Interviewer: The target is an Excalibur calcium-binding domain-containing protein from Deinococcus, possibly just one domain of it.

Target sequence: MRKTLFALSTLFLLPSALALPGETRAVARLHAKPDAGSAVLLTLKADTPLDIRTCTAGLKGWCQVTAQKKTGYVPRSQVYGKGNCAELIAVGLRDLQPGEASYNKSRDRDGDGKGCDKVP

Starting minibinder sequence: SEYYELIRRFVRELYSEMPEDRKEVFREESEEILEDFEGAESVSEDDYRMLAAFFNNVIENFFGDDRRLERRLKRALSRFLEEFRRAMQ

The predicted pose of the binder on its target:
């Protein structure tokens, strides 16, 4: 008798957030921790592709990103997220201020200085 | 501190060029940046890069519709950053 073994597909319970495509817009440093005093893993040139996993709130926040096969942290203001506001909000790129790389006028339709403050 | 005063001077220069309906947004954001430098004795490379990116983004986002003004203000930013870097040394 042949024993049929079902392959056990174990889905790890990972965070369901999808990585958001993005890029640097200037030279940026990829840190080991969300802290400017932490080790620098890489120095990223302008226009380096990023996979953005999550960002903390505010102008002084940090984004966890993967760049050049390394995962680390970049100051949020130096990260440009590609996508619509719903996609940016899903990774925490909301309430964008004009001093942030992710801010633009199309993301701040009411002109109140907060880009992606509401899902359309 | 010398850092705080340099930043505050450049903030005032940008503020003077702002359309009236954008001044409050910029004032609030620039005050948030200035808080980190009040009384600062030293400035890290990451602080410098954050500041450079901040002002570059502000100039593009507030003045991008006026190409002559935007270019003039980016030249002013370059001079500010040179002066700021010298103060860091």
């Amino acid at each position: 008798m042949r024993k049929t073994l079902f392959a056990l597909s174990t889905l790890f319970l990972l965070p369901s957030a999808l990585a958001l495509p993005g890029e640097t817009r200037a030279v940026a440093r990829l840190h080991a921790k969300p802290d400017a005093g932490s080790a620098v893993l890489l120095t990223l040139k302008a226009d380096t592709p990023l996979d953005i996993r999550t960002c903390t709130a505010g102008l002084k926040g940090w984004c966890q990103v993967t760049a050049q096969k390394k995962t680390g942290y970049v100051p949020r203001s130096q990260v440009y997220g590609k996508g619509n506001c719903a996609e940016l909000i899903a990774v925490g790129l909301r309430d964008l201020q004009p001093g942030e790389a992710s801010y633009n006028k199309s993301r701040d339709r009411d002109g109140d200085g907060k880009g992606c403050d509401k899902v359309p | 501190s010398e850092y705080y005063e340099l930043i505050r001077r450049f903030v005032r220069e940008l503020y003077s060029e702002m359309p009236e309906d954008r001044k409050e947004v910029f004032r609030e954001e620039s005050e948030e940046i200035l808080e980190d430098f009040e009384g600062a004795e030293s400035v890290s490379e990451d602080d410098y890069r954050m500041l450079a990116a901040f002002f570059n983004n502000v100039i593009e986002n507030f003045f991008g519709d006026d190409r002559r003004l935007e270019r003039r203000l980016k030249r002013a930013l370059s001079r500010f950053l040179e002066e700021f870097r010298r103060a860091m040394q």

Designer: All structures and binding outcomes here are computed predictions rather than measurements.

Interviewer: The first trial makes two swaps in the binder's second helix, E32->Q and I33->L. How does it fare?

Designer: It is inferior by the score, so the starting design remains the reference. Q32 keeps the hydrogen bond to target Q97 but loses the packing against target L59 and K60 and the backbone hydrogen bond to K60. L33 only grazes L59, where I33 rests against it. Either swap could be responsible.

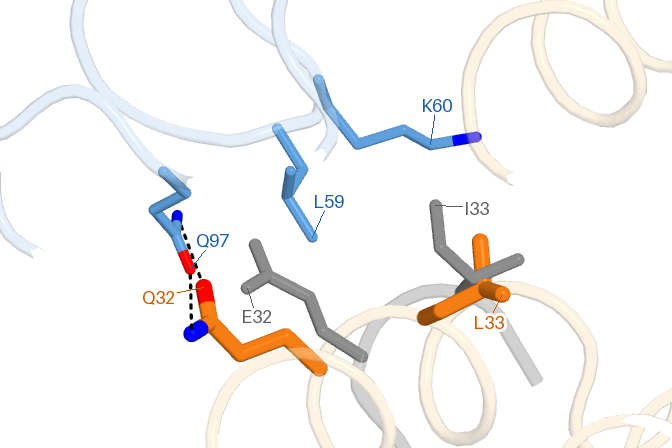
E32->Q and I33->L beside target L59, K60 and Q97, with old side chains gray, new ones orange and target residues blue. Here and below, any dashes link polar atoms that lie close in one sampled model; a bond that most other predictions lack is treated as absent in the text.

Interviewer: What about F54->V, in the binder's third helix?

Designer: That is predicted to be advantageous, and it becomes the reference. F54 packs against target L59 and G99, while V54 touches only G99. The contacts alone don't explain the gain, though a smaller side chain may let the helix settle more comfortably.

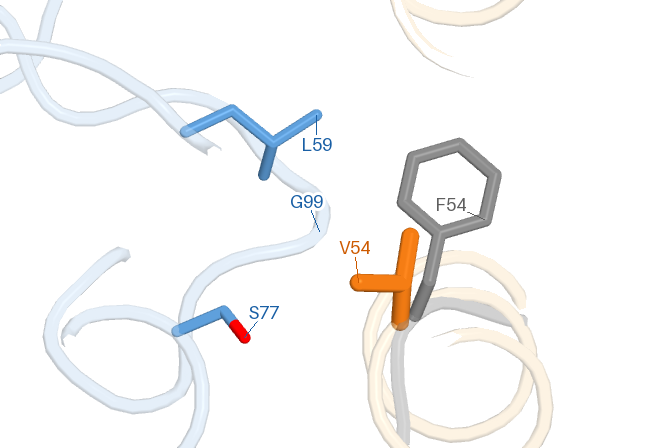
F54->V with target L59, S77 and G99.

Interviewer: And E29->K with E32->D, both in the second helix?

Designer: The pair is predicted to be severely damaging, and no reliable bound arrangement emerges. In the reference, E29 lies against target Q97 and P98 and hydrogen-bonds to the G99 backbone, while E32 reaches L59, K60 and Q97. Reversing one charge and shortening the other side chain plausibly disrupts both sets of contacts.

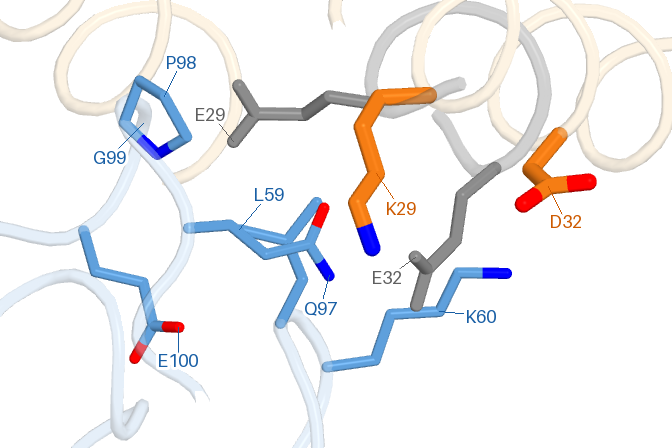
E29->K and E32->D, overlaid on the reference pose, near target L59, K60 and Q97 through E100.

Interviewer: Staying in that helix, how do R22->V and E35->K do?

Designer: They are far inferior by the score. R22 hydrogen-bonds to target Y103 and the G111 backbone, and E35 forms a salt bridge with target K60. Neither replacement holds a stable contact. Binder V25 also comes away from target P98, and a new salt bridge from binder E28 to target K114 apparently cannot compensate.

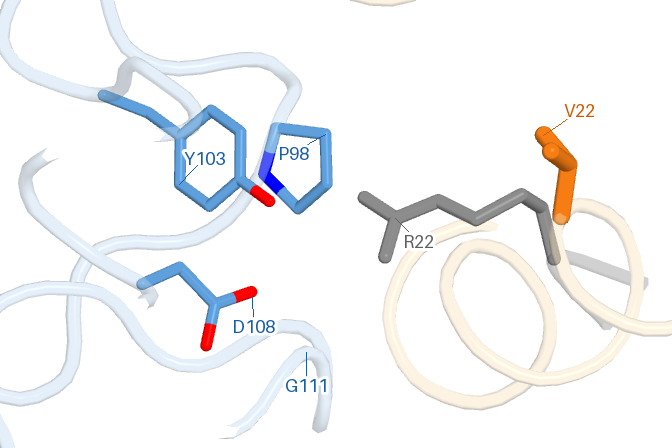
R22->V with target P98, Y103, D108 and G111.

Interviewer: Suppose I33->L is paired with D46->N, in the third helix.

Designer: The prediction is heavily damaging, with no dependable placement of the binder. D46 makes a salt bridge with target R29, hydrogen-bonds to H31 and touches A36. Neutral asparagine cannot supply that charge pairing, which may be the problem, but the swap also comes with a change to I33's contact on target L59.

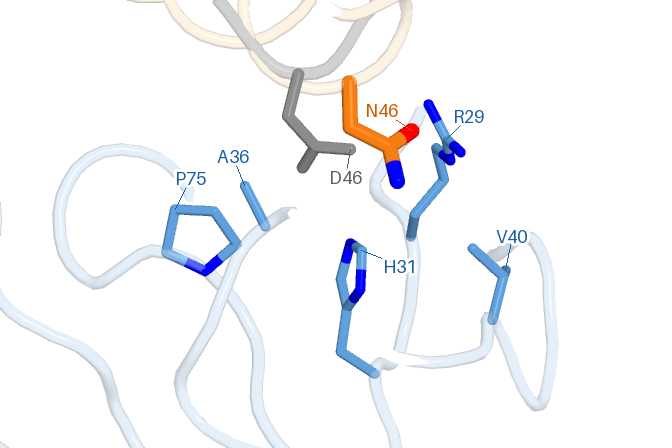
D46->N, overlaid on the reference pose, near target R29, H31 and A36.

Interviewer: What happens with E35->Q and, in the third helix, N57->L?

Designer: By the score, the result is much inferior. Q35 gives up the salt bridge to target K60. L57 spreads across target G99, E100 and A101, but its hydrocarbon side chain cannot reproduce N57's hydrogen bond to the G99 backbone. I suspect that bond matters more than the added packing.

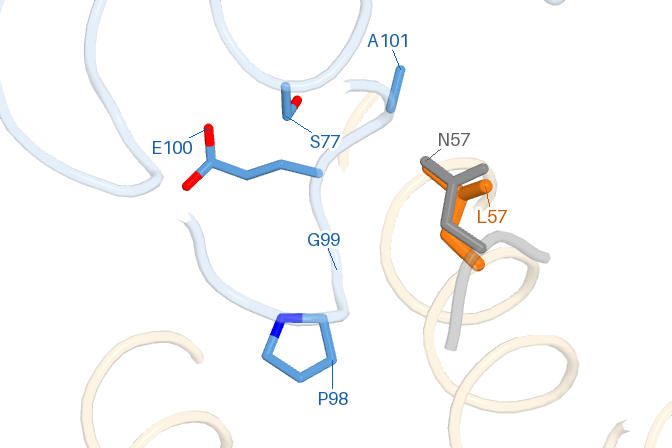
N57->L with target S77 and P98 through A101.

Interviewer: And N57->T alone?

Designer: That single swap is predicted to be very damaging, leaving the binder's position uncertain. Threonine is polar, but it is shorter than asparagine and branches near the backbone, so it probably cannot make the same bond to target G99. Both replacements fit a need for asparagine's particular reach and amide group.

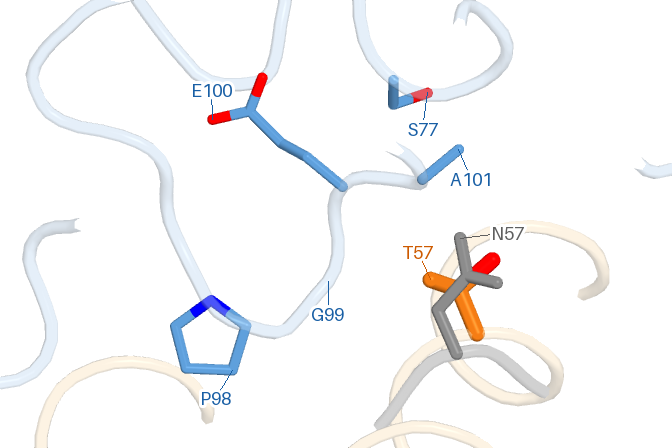
N57->T with target S77 and P98 through A101.

Interviewer: How about R22->F with E35->R?

Designer: These are predicted to be tolerated, scoring about level with the reference, which stays. F22 trades arginine's hydrogen bonds for packing against target K105, and R35 has no lasting partner. Other contacts shift: binder N57 gains a bond to the target S77 backbone, while binder D46 loses its bond to H31. Gains may offset losses, and E35's salt bridge looks dispensable.

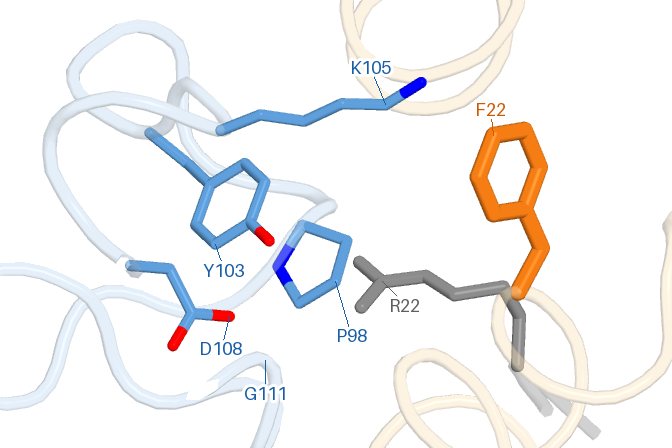
R22->F with target P98, Y103, K105, D108 and G111.

Interviewer: What comes of I33->Y with E45->D, in the third helix?

Designer: That design is markedly inferior by the score. Y33 still packs against target L59, whereas the shorter D45 hardly reaches target R29, which E45 lies against. So small a contact change doesn't readily explain the drop, and the two swaps can't be separated.

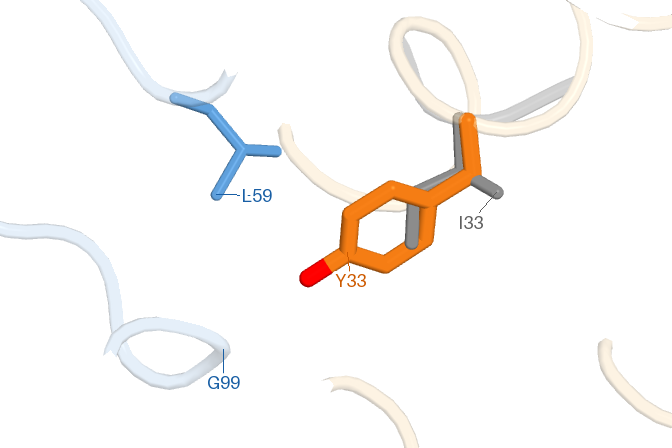
I33->Y with target L59 and G99.

Interviewer: Now take V25->I in the second helix and M50->Y in the third.

Designer: Together they are superior by the score, and both enter the reference. I25 keeps valine's contacts with target P98 and G113 and adds D112. M50 only brushes target S77 and Q78, whereas Y50 packs against L59. Both larger side chains may fill space along the target's loops, though neither can take sole credit.

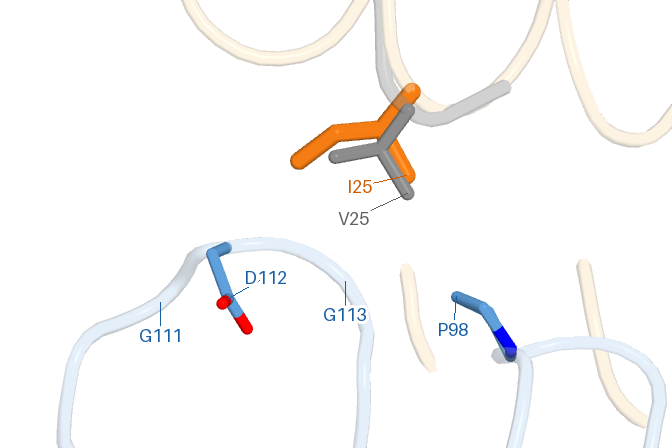
V25->I with target P98, G111, D112 and G113.

Interviewer: On that background, what does E29->V do?

Designer: It is predicted to be damaging. E29 stretches across target L59, Q97 and P98 and bonds to the G99 backbone, while V29 retains only P98. Binder E32 and E35 also lose their bonds to target K60. Valine seems too short to span this patch.

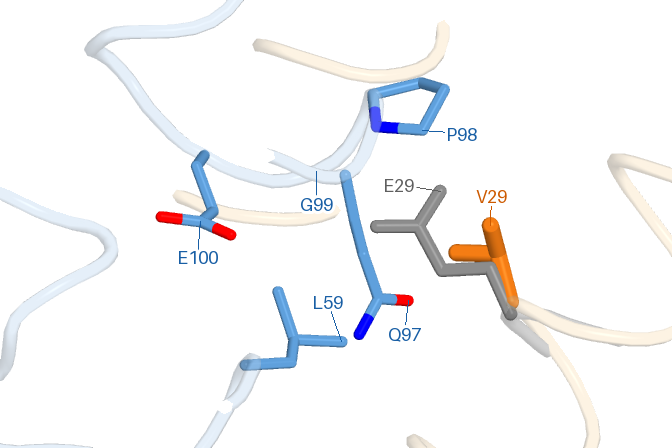
E29->V with target L59 and Q97 through E100.

Interviewer: And V54->A with N61->W, both in the third helix?

Designer: Here the predicted damage is large, and the complex has no trustworthy pose. V54 barely meets the target in this reference, but N61 hydrogen-bonds to the target P98 backbone and packs against Y103. Bulky tryptophan at that polar contact is the likelier culprit, although the alanine could contribute.

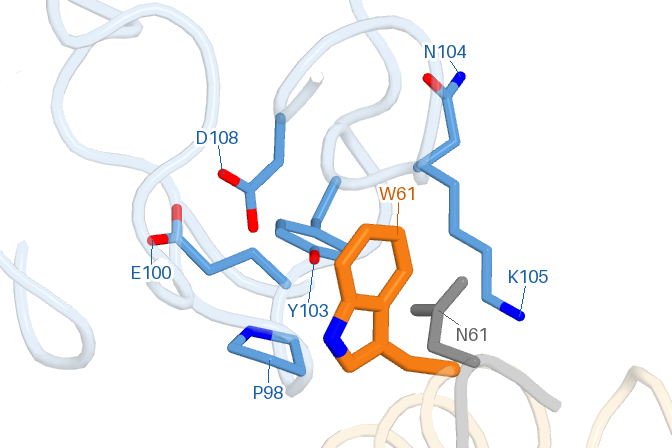
N61->W, overlaid on the reference pose, near target P98, Y103 and K105.

Interviewer: What about E32->K by itself?

Designer: It comes out inferior by the score. E32 packs against target L59, hydrogen-bonds to Q97 and makes a backbone bond to K60. K32 merely skims Q97, and binder E35 loses its salt bridge too. Lysine cannot accept a hydrogen bond as glutamate does, and its charge may be unwelcome near target K60.

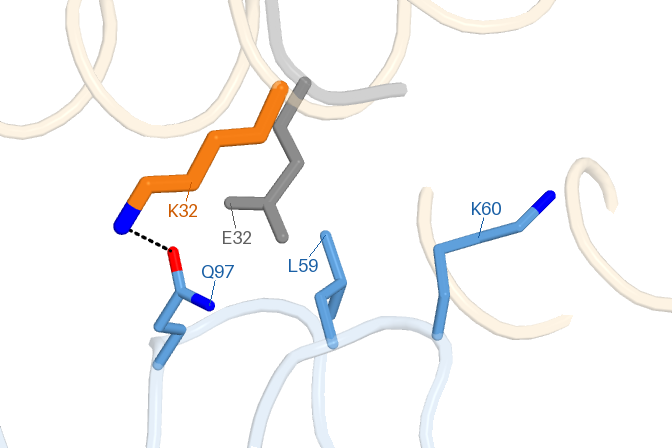
E32->K with target L59, K60 and Q97.

Interviewer: How does E29->M fare alongside E35->H?

Designer: The pair is predicted to be tolerated, with no real change, so the reference stands. M29 loses the hydrogen bond to target G99 but packs across L59, Q97, P98 and G99. H35 makes no persistent contact. Taken with the valine result, this suggests that length matters more than charge at binder position 29.

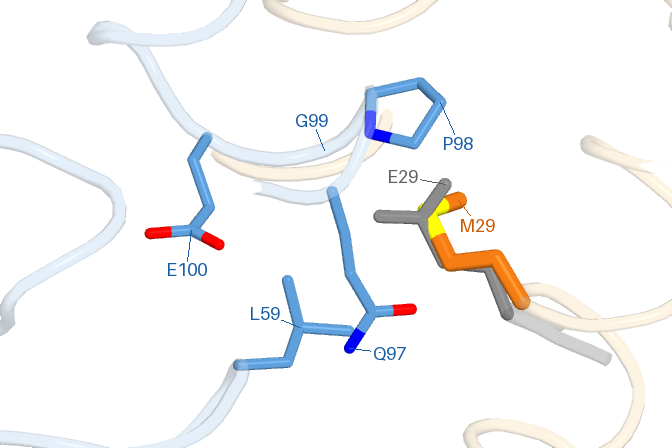
E29->M with target L59 and Q97 through E100.

Interviewer: What of D36->E in the second helix with R49->L in the third?

Designer: This combination is predicted to be advantageous and becomes the reference. E36 still packs against target K60, though without aspartate's salt bridge, and binder E32 and E35 lose their bonds to K60. R49 scarcely touches target V27 and Q78, while L49 packs against R29. Replacing a positive charge near that arginine with a nonpolar surface may be the benefit, but neither swap is tested alone.

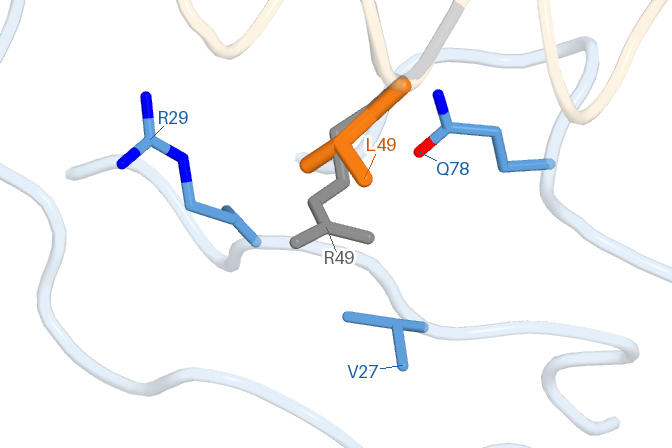
R49->L with target V27, R29 and Q78.

Interviewer: What does E32->K do in this new reference?

Designer: Again it is inferior by the score. E32's only contact now is the hydrogen bond to target Q97, and K32 reduces that to a glancing touch. Binder Y50 picks up packing against target L59, to no net benefit. This points to the Q97 bond as worth keeping.

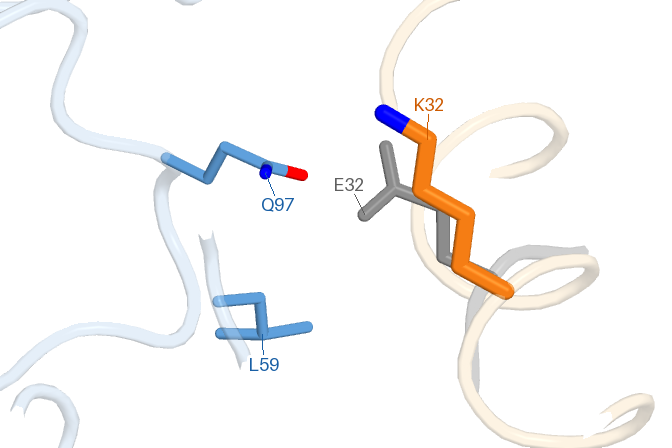
E32->K with target L59 and Q97.

Interviewer: And R22->I with E36->Q?

Designer: The prediction is damaging. Q36 packs against target K60 as E36 does, though without the complementary charge. I22 loses arginine's bond to the target G111 backbone and finds no steady substitute, while binder I25 slips off P98 and G113. That echoes the valine trial at position 22, but both involve a second swap.

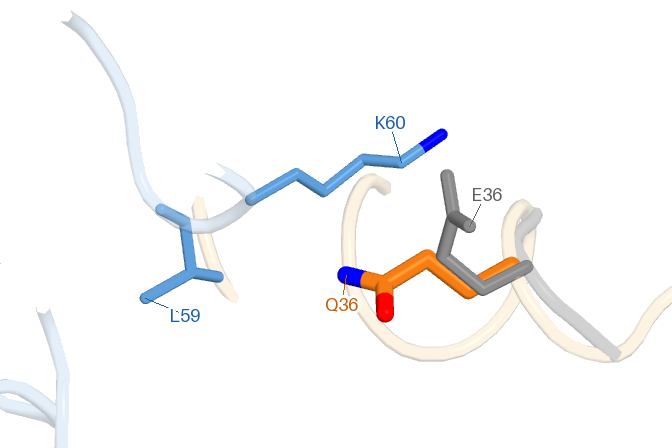
E36->Q with target L59 and K60.

Interviewer: Which design is best overall?

Designer: The one carrying F54->V, V25->I, M50->Y, D36->E and R49->L. It is far superior to the start by the score, and its interface is predicted with confidence.

Final sequence: SEYYELIRRFVRELYSEMPEDRKEIFREESEEILEEFEGAESVSEDDYLYLAAVFNNVIENFFGDDRRLERRLKRALSRFLEEFRRAMQ

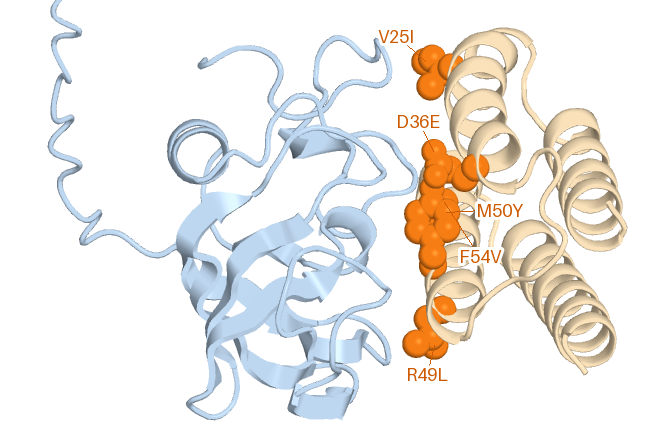
The whole final complex, with the target pale blue, the binder pale orange and side chains that differ from the start as orange spheres.

Interviewer: So what does this target want from a binder?

Designer: The predictions favor two helices gripping the target's loop from Q97 to E100. Binder N57 and N61 supply amides that bond to its backbone, E32 bonds to Q97, and position 29 needs a long side chain, glutamate or methionine. Nonpolar I25 and F62 cover target P98, and I33 covers L59. At position 54, valine is preferred to phenylalanine.

Around target R29, they favor acidic D46, with E45 and nonpolar L49 packed alongside, although that evidence comes from paired swaps. Binder R22 reaches the target G111 backbone, E36 rests on K60, and D65, never varied, pairs with K105. Y50 arrives with a gain but holds no firm contact in the final model, and position 35 appears permissive.

The clearest things to avoid are threonine at binder position 57, valine at 29 and lysine at 32. Paired swaps also warn against leucine at 57, tryptophan at 61, neutralizing D46, replacing I33 and putting a short branched side chain at 22.